Target, a low molecular weight phosphotyrosine protein phosphatase from the scallop family Pectinidae: MDDKSDQCGVLFVCMGNTCRSTMAEGILRHLLKERDLTEKYHVDSAAVMHWQVGNPIDKRTLAVLKENNIDPFHHVARQITRNDFYRFNYILGMDDFNVSDLLSMKPADSKAYIGLLGSFDPSAEDPVIHDPFCSSKTIFQSVYTRCYAACSGFLNRNTPRTTV

Starting binder, a helical minibinder of 66 residues: YIPTRRHLQHRFDMFAKRKDFIKDDRKLYRRAYAEFLEHYEIAEKKGYLTPETKKVKEEGKKIANQ

Computed backbone of the complex, before any changes:
């Protein structure tokens, strides 16, 4: 259609699209507002697997985002589609299983960058953002800290702040 | 997309490690066990099941019946 985007598309992907990828989406949306970059990006999240499709953001993810003053946003878990590889410039997985799955799904003519979100955190010893499945809220706060650092690092690399 | 043997085993290990921590959140548990069973069926069809995974299935069923 007429969606000629001058925007940089960023899609966060995890297994189920309720915990990690929605955490990252909320954080990046927040950082874009802080940096006045909302019109330069479009942000979404998706799942590798279909099992959570139709479910809302995990309540623990919502709680951690709220505690950190991240604005609410609407999202319902969805599975990644072939079209996503043409709609987004960056498709960022949380762990190695996500990235392996994404690489196997990527059409040969797609120019989307596939990699780990955590690789954008320059301080991380381990770029994997581990699955908090079956974990306490304390672990979700750890996921938040990792996603925040990585999203901040992503923006610093992709649209660095310029002081003149 | 078809999960590899390593991918299936990782999913079994996640469920095995975490099932007892989520058992009281019945909606989360039910979804986790259903997900485990879907992977279990794939592994069964491909001949990838181990005695350990079969034991995890029985333990998970017991928790599902609580």
């Amino acid at each position: 259609m007429d969606d000629k985007s001058d925007q940089c598309g960023v899609l966060f992907v995890c297994m189920g699209n309720t915990c990690r990828s929605t955490m990252a989406e909320g954080i990046l949306r927040h950082l874009l507002k802080e940096r006045d970059l909302t019109e330069k990006y479009h942000v979404d999240s998706a799942a590798v697997m279909h099992w959570q499709v139709g479910n809302p953001i995990d309540k623990r993810t919502l709680a951690v985002l709220k505690e950190n003053n991240i604005d609410p946003f609407h999202h319902v878990a969805r599975q990644i589609t072939r079209n996503d590889f043409y709609r987004f410039n960056y498709i960022l997985g949380m762990d190695d299983f996500n990235v392996s799955d994404l690489l196997s799904m990527k059409p040969a003519d797609s120019k989307a960058y596939i990699g780990l979100l955590g690789s954008f955190d320059p301080s991380a010893e381990d770029p994997v953002i581990h699955d908090p499945f079956c974990s306490s809220k304390t672990i979700f706060q750890s996921v938040y800290t990792r996603c925040y650092a990585a999203c901040s690092g992503f923006l610093n690399r992709n649209t660095p702040r310029t002081t003149v | 997309y078809i999960p590899t043997r390593r991918h299936l085993q990782h999913r079994f290990d996640m469920f095995a490690k975490r099932k007892d921590f989520i058992k009281d959140d019945r909606k989360l548990y039910r979804r986790a066990y259903a997900e485990f069973l879907e992977h279990y069926e794939i592994a069964e069809k491909k001949g990838y099941l181990t005695p350990e995974t079969k034991k995890v299935k029985e333990e998970g069923k017991k928790i599902a019946n609580q």

The site on the target is built largely from loops: M15, the stretch from V48 to N55, which includes the rings of H50 and W51, and a patch comprising D131, F133 and C134. Target helices add R60, F97, S100, D101, S104 and M105. All structures and binding outcomes described here are computational estimates, and none has been measured.

The first design makes the swap E35→V in binder helix 2. The starting binder has no reliably modelled position on the target, so the glutamate has no assignable contacts. Predicted binding is greatly improved, and this design becomes the incumbent, the best so far and the basis for further swaps. V35 rests against target H50 and W51, suggesting that a compact side chain beside these rings helps seat this version of the binder.

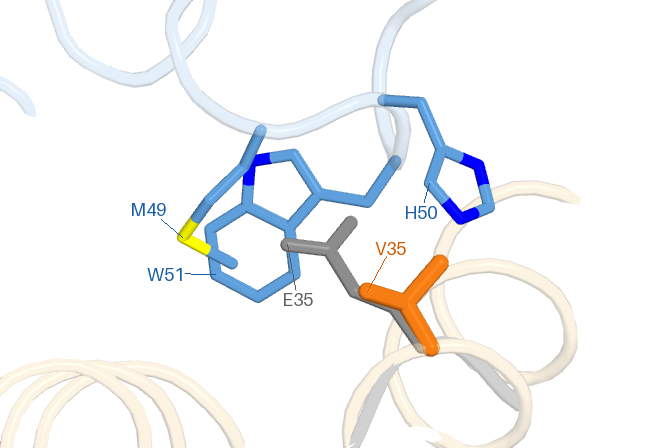
E35→V, with the old side chain in gray, the new one in orange, and target M49, H50 and W51 in blue. In every panel, a dashed line is a polar contact in that particular model; the discussion ignores those that don't recur across predictions.

In helix 1, R11→Y replaces an arginine that lies against target M49 and forms a salt bridge with D101. The swap is computed to be strongly unfavorable. No dependable pose remains, plausibly because a rigid, neutral ring cannot reproduce the charge pairing.

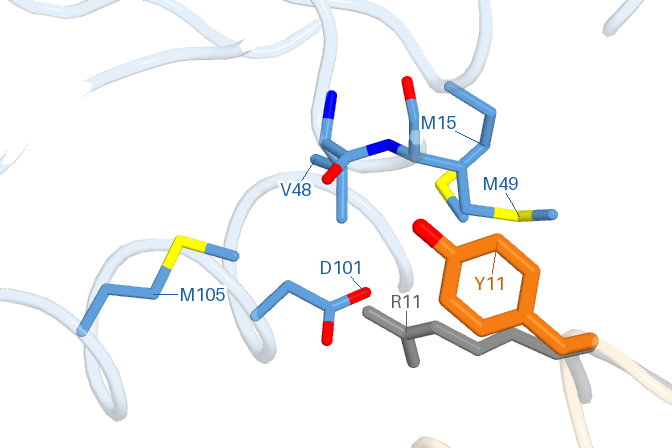
R11→Y, shown with target M15, M49 and D101.

L28→Y alters a helix 2 leucine that only grazes target W51, Q52 and N55. Predicted binding is sharply reduced, and the binder's placement becomes uncertain. Even a lightly engaged position may lack room for an aromatic ring.

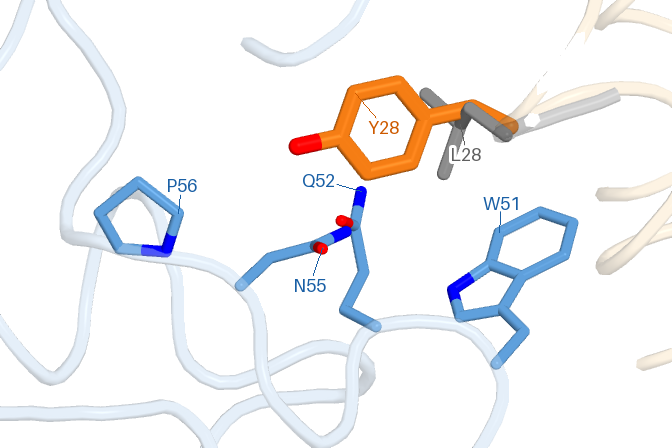
L28→Y beside target W51, Q52 and N55.

Binder H10 sits against target M15 and F97, and the next design carries H10→I. The computed effect is highly unfavorable, with no well-defined complex. Although both neighbors are hydrophobic, a branched aliphatic group may fit them less well than the flat imidazole.

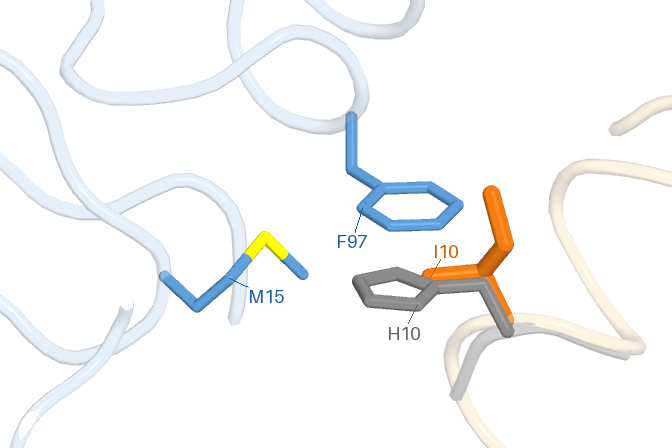
H10→I with target M15 and F97.

H7→Y changes a helix 1 histidine that hydrogen-bonds to target S100 and leans on S100 and D101. Predicted binding is again much reduced. The variant cannot be placed reliably, and the larger ring is probably too bulky for this polar spot.

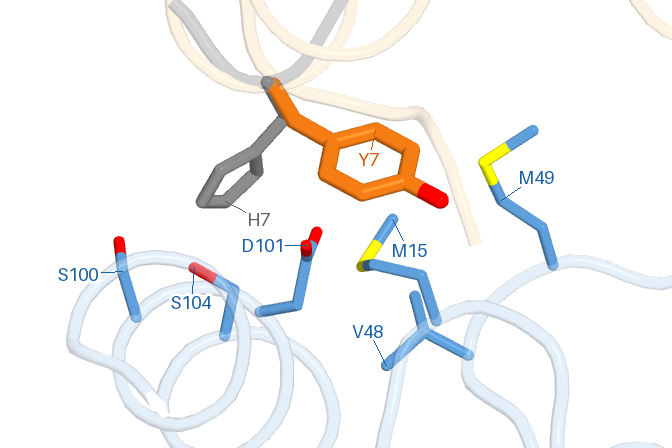
H7→Y near target S100, D101 and S104.

H7→Q exchanges the same histidine, with its contacts to S100 and D101, for an amide. Predicted binding is improved, and Q7 joins V35 in the incumbent. The glutamine hydrogen-bonds to the backbone and side chain of target S100 and to S104, while staying against D101. Its flexible, neutral side chain appears to reach partners that the ring does not.

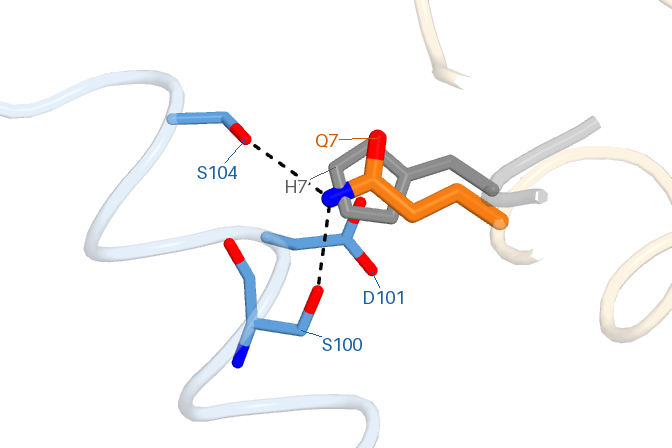
H7→Q with target S100, D101 and S104.

R6→E reverses the charge of a helix 1 residue that has no persistent contact with the target. Predicted binding is essentially unchanged, so the incumbent stands. E6 is likewise unengaged, which probably explains the tolerance. Elsewhere, binder R31 gains a hydrogen bond to the target V53 backbone, without evident benefit.

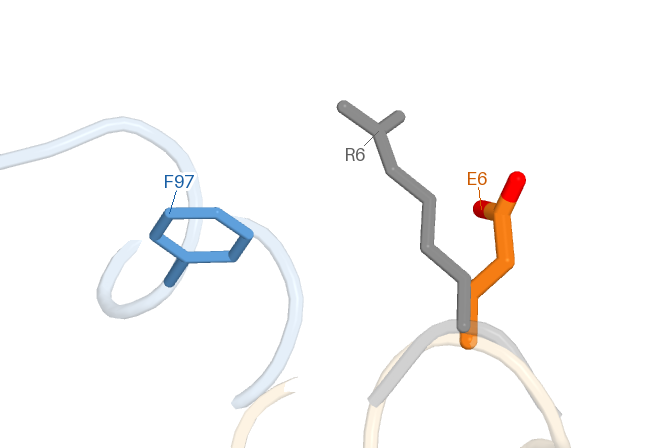
R6→E, shown with target F97.

Q7→R puts a positive charge in place of the glutamine that bonds to target S100 and S104 and touches D101. This is computed to be very unfavorable, and no trustworthy pose emerges. Despite the acidic neighbor, arginine may be too long to keep the serine hydrogen bonds.

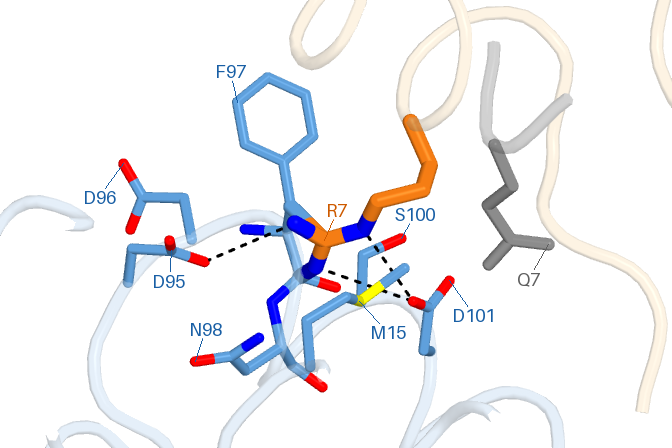
Q7→R among target D95, D96, F97, S100 and D101.

With Q7→K, an amine takes the place of that same serine-bonded amide. Predicted binding is greatly reduced here too, leaving the binding mode unresolved. Together, the variants suggest that position 7 depends more on size and hydrogen-bond geometry than on complementing the charge of target D101.

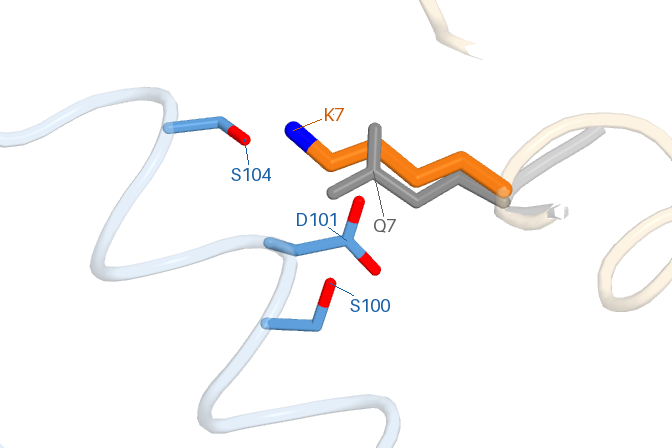
Q7→K beside target S100, D101 and S104.

Near the end of helix 1, F21→W enlarges a ring that contacts target F133 and C134. The swap is computed to be about neutral and is not kept. W21 retains C134 but loses F133, while binder R11 picks up target M15, changes that may offset each other.

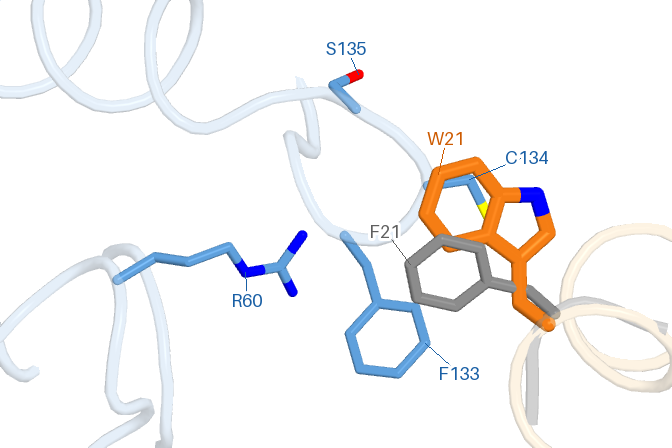
F21→W with target R60, F133 and C134.

I22→V shortens the adjacent binder residue, which also rests on target F133. Predicted binding is reduced. Valine still meets F133, but binder K17 and R18 lose contact with target C134, and R18 loses its salt bridge to D131. The extra carbon of isoleucine may help position this end of the helix.

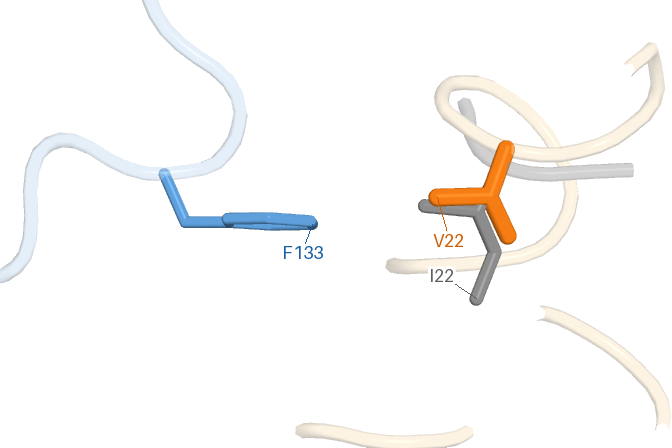
I22→V next to target F133.

The next design combines R18→I + V35→E. In the incumbent, R18 of helix 1 lies across target W51, F133 and C134 and pairs with D131, while V35 touches H50 and W51. The pair is computed to be favorable, and both swaps carry forward. I18 keeps the arginine's packing partners without the salt bridge. The restored E35 contacts target M49 and H50 and hydrogen-bonds to the backbone of H50 and W51, and binder R31 gains bonds to the backbone of W51 and V53. Isoleucine plausibly suits its nonpolar surroundings while glutamate satisfies exposed loop amides, but neither swap can be credited alone. Since E35 is also in the starting binder, its value appears to depend on context.

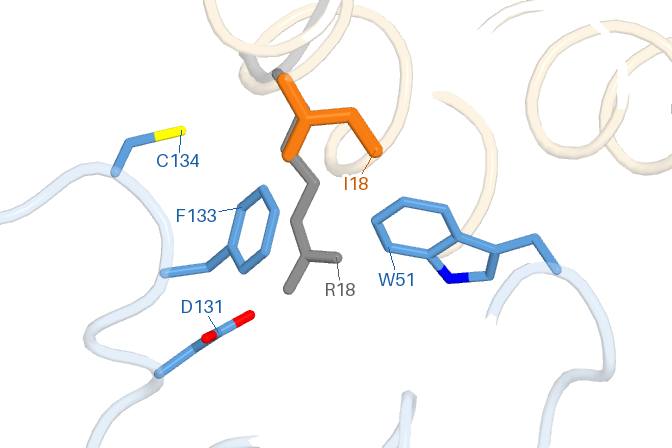
R18→I with target W51, D131, F133 and C134.

On this new incumbent, R11→F removes the arginine that touches target M49 and pairs with D101. Predicted binding is reduced. F11 nestles against target M15, V48 and M49, but the salt bridge is gone and binder Q7 no longer rests on D101. As with tyrosine, a ring seems a poor substitute for the charged group.

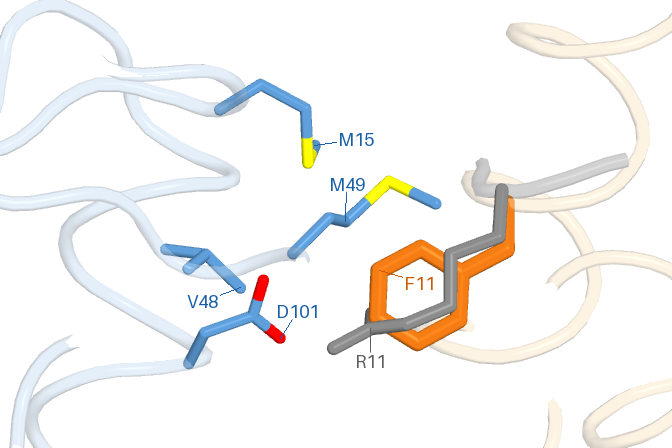
R11→F amid target M15, V48, M49 and D101.

E35→W replaces the glutamate that contacts target M49 and H50 and bonds to the H50 and W51 backbone. The computed result is unfavorable. Tryptophan covers M49, H50 and W51 but makes neither backbone bond, the likely cost. Elsewhere, binder L28 gains contact with target Q52, and Q7 trades packing against D101 for a hydrogen bond to it.

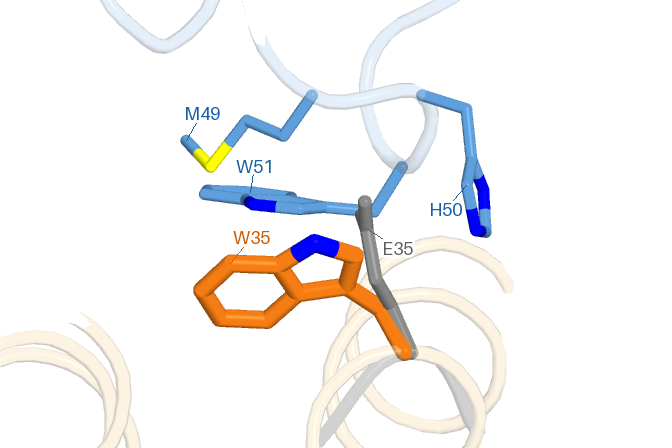
E35→W beside target M49, H50 and W51.

F21→Y adds a hydroxyl to the binder ring that lies on target F133 and C134. This leaves predicted binding about unchanged, and the incumbent keeps F21. Y21 preserves both contacts and hydrogen-bonds to target R60, a bond that may do little more than replace those made with water.

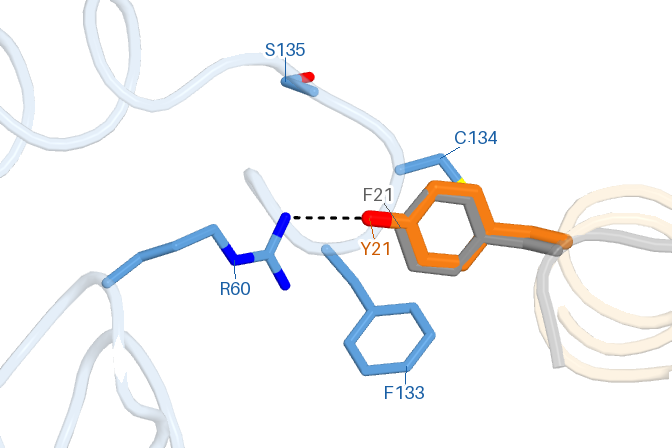
F21→Y with target R60, F133 and C134.

F21→Y + I63→V couples that swap at the F133 and C134 patch with one in helix 3, where I63 has no lasting target contact. Predicted binding is effectively unchanged, and neither swap is adopted. Y21 again keeps its packing and reaches target R60, while V63 stays unengaged, consistent with a minor role for position 63.

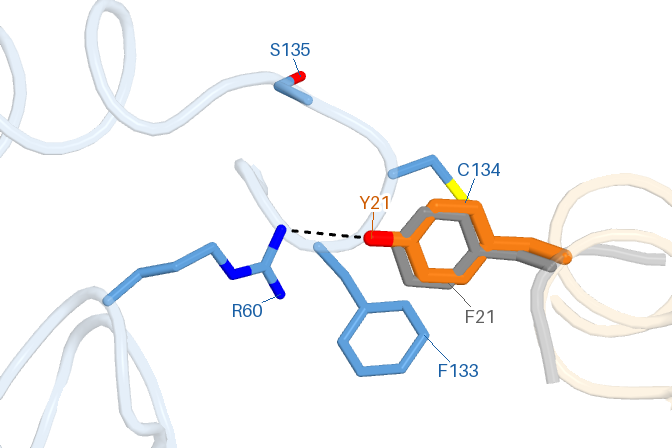
F21→Y in the double swap, with target R60, F133 and C134.

The best design overall is the incumbent produced by R18→I + V35→E: YIPTRRQLQHRFDMFAKIKDFIKDDRKLYRRAYAEFLEHYEIAEKKGYLTPETKKVKEEGKKIANQ

Because position 35 returns to glutamate, this binder differs from the start only by H7→Q + R18→I. Its predicted binding is nevertheless greatly improved, and its interface is modelled with confidence.

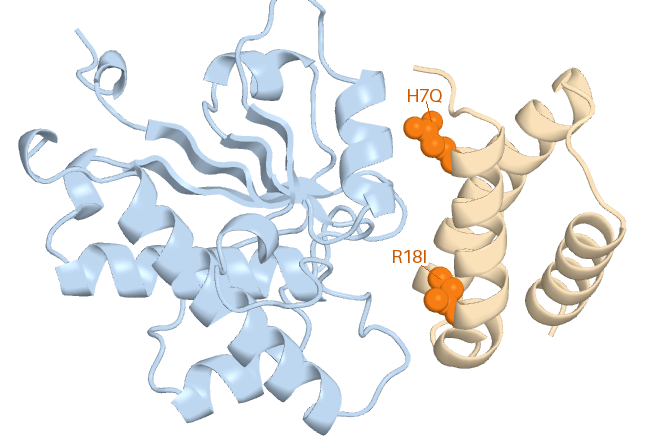
The whole final complex, with the target in pale blue, the binder in pale orange, and side chains that differ from the start as orange spheres.

For this target, the predictions favor a binder whose first helix runs from polar contacts to nonpolar ones. At the polar end, a neutral amide at position 7 bonds to target S100 and S104, arginine at 11 pairs with D101, and the nearby binder Y1 also bonds to D101. Histidine at 10 fits target M15 and F97. Further along, hydrophobic M14, I18, F21 and I22 together cover target M15, M49, W51, F133 and C134. Position 21 accepts phenylalanine, tyrosine or tryptophan about equally, whereas 22 prefers isoleucine to valine.

On helix 2, the modelled interface places L28 and A32 against target W51, uses R31 and E35 to bond to that loop's backbone, and has E38 bonding to H50. The roles of binder Y1, M14, R31, A32 and E38 rest on modelled contacts alone. The predictions disfavor aromatic replacements at 11, tyrosine at 7 or 28, long cationic side chains at 7, isoleucine at 10 and tryptophan at 35, and they show no gain from the swaps at the unengaged positions 6 and 63.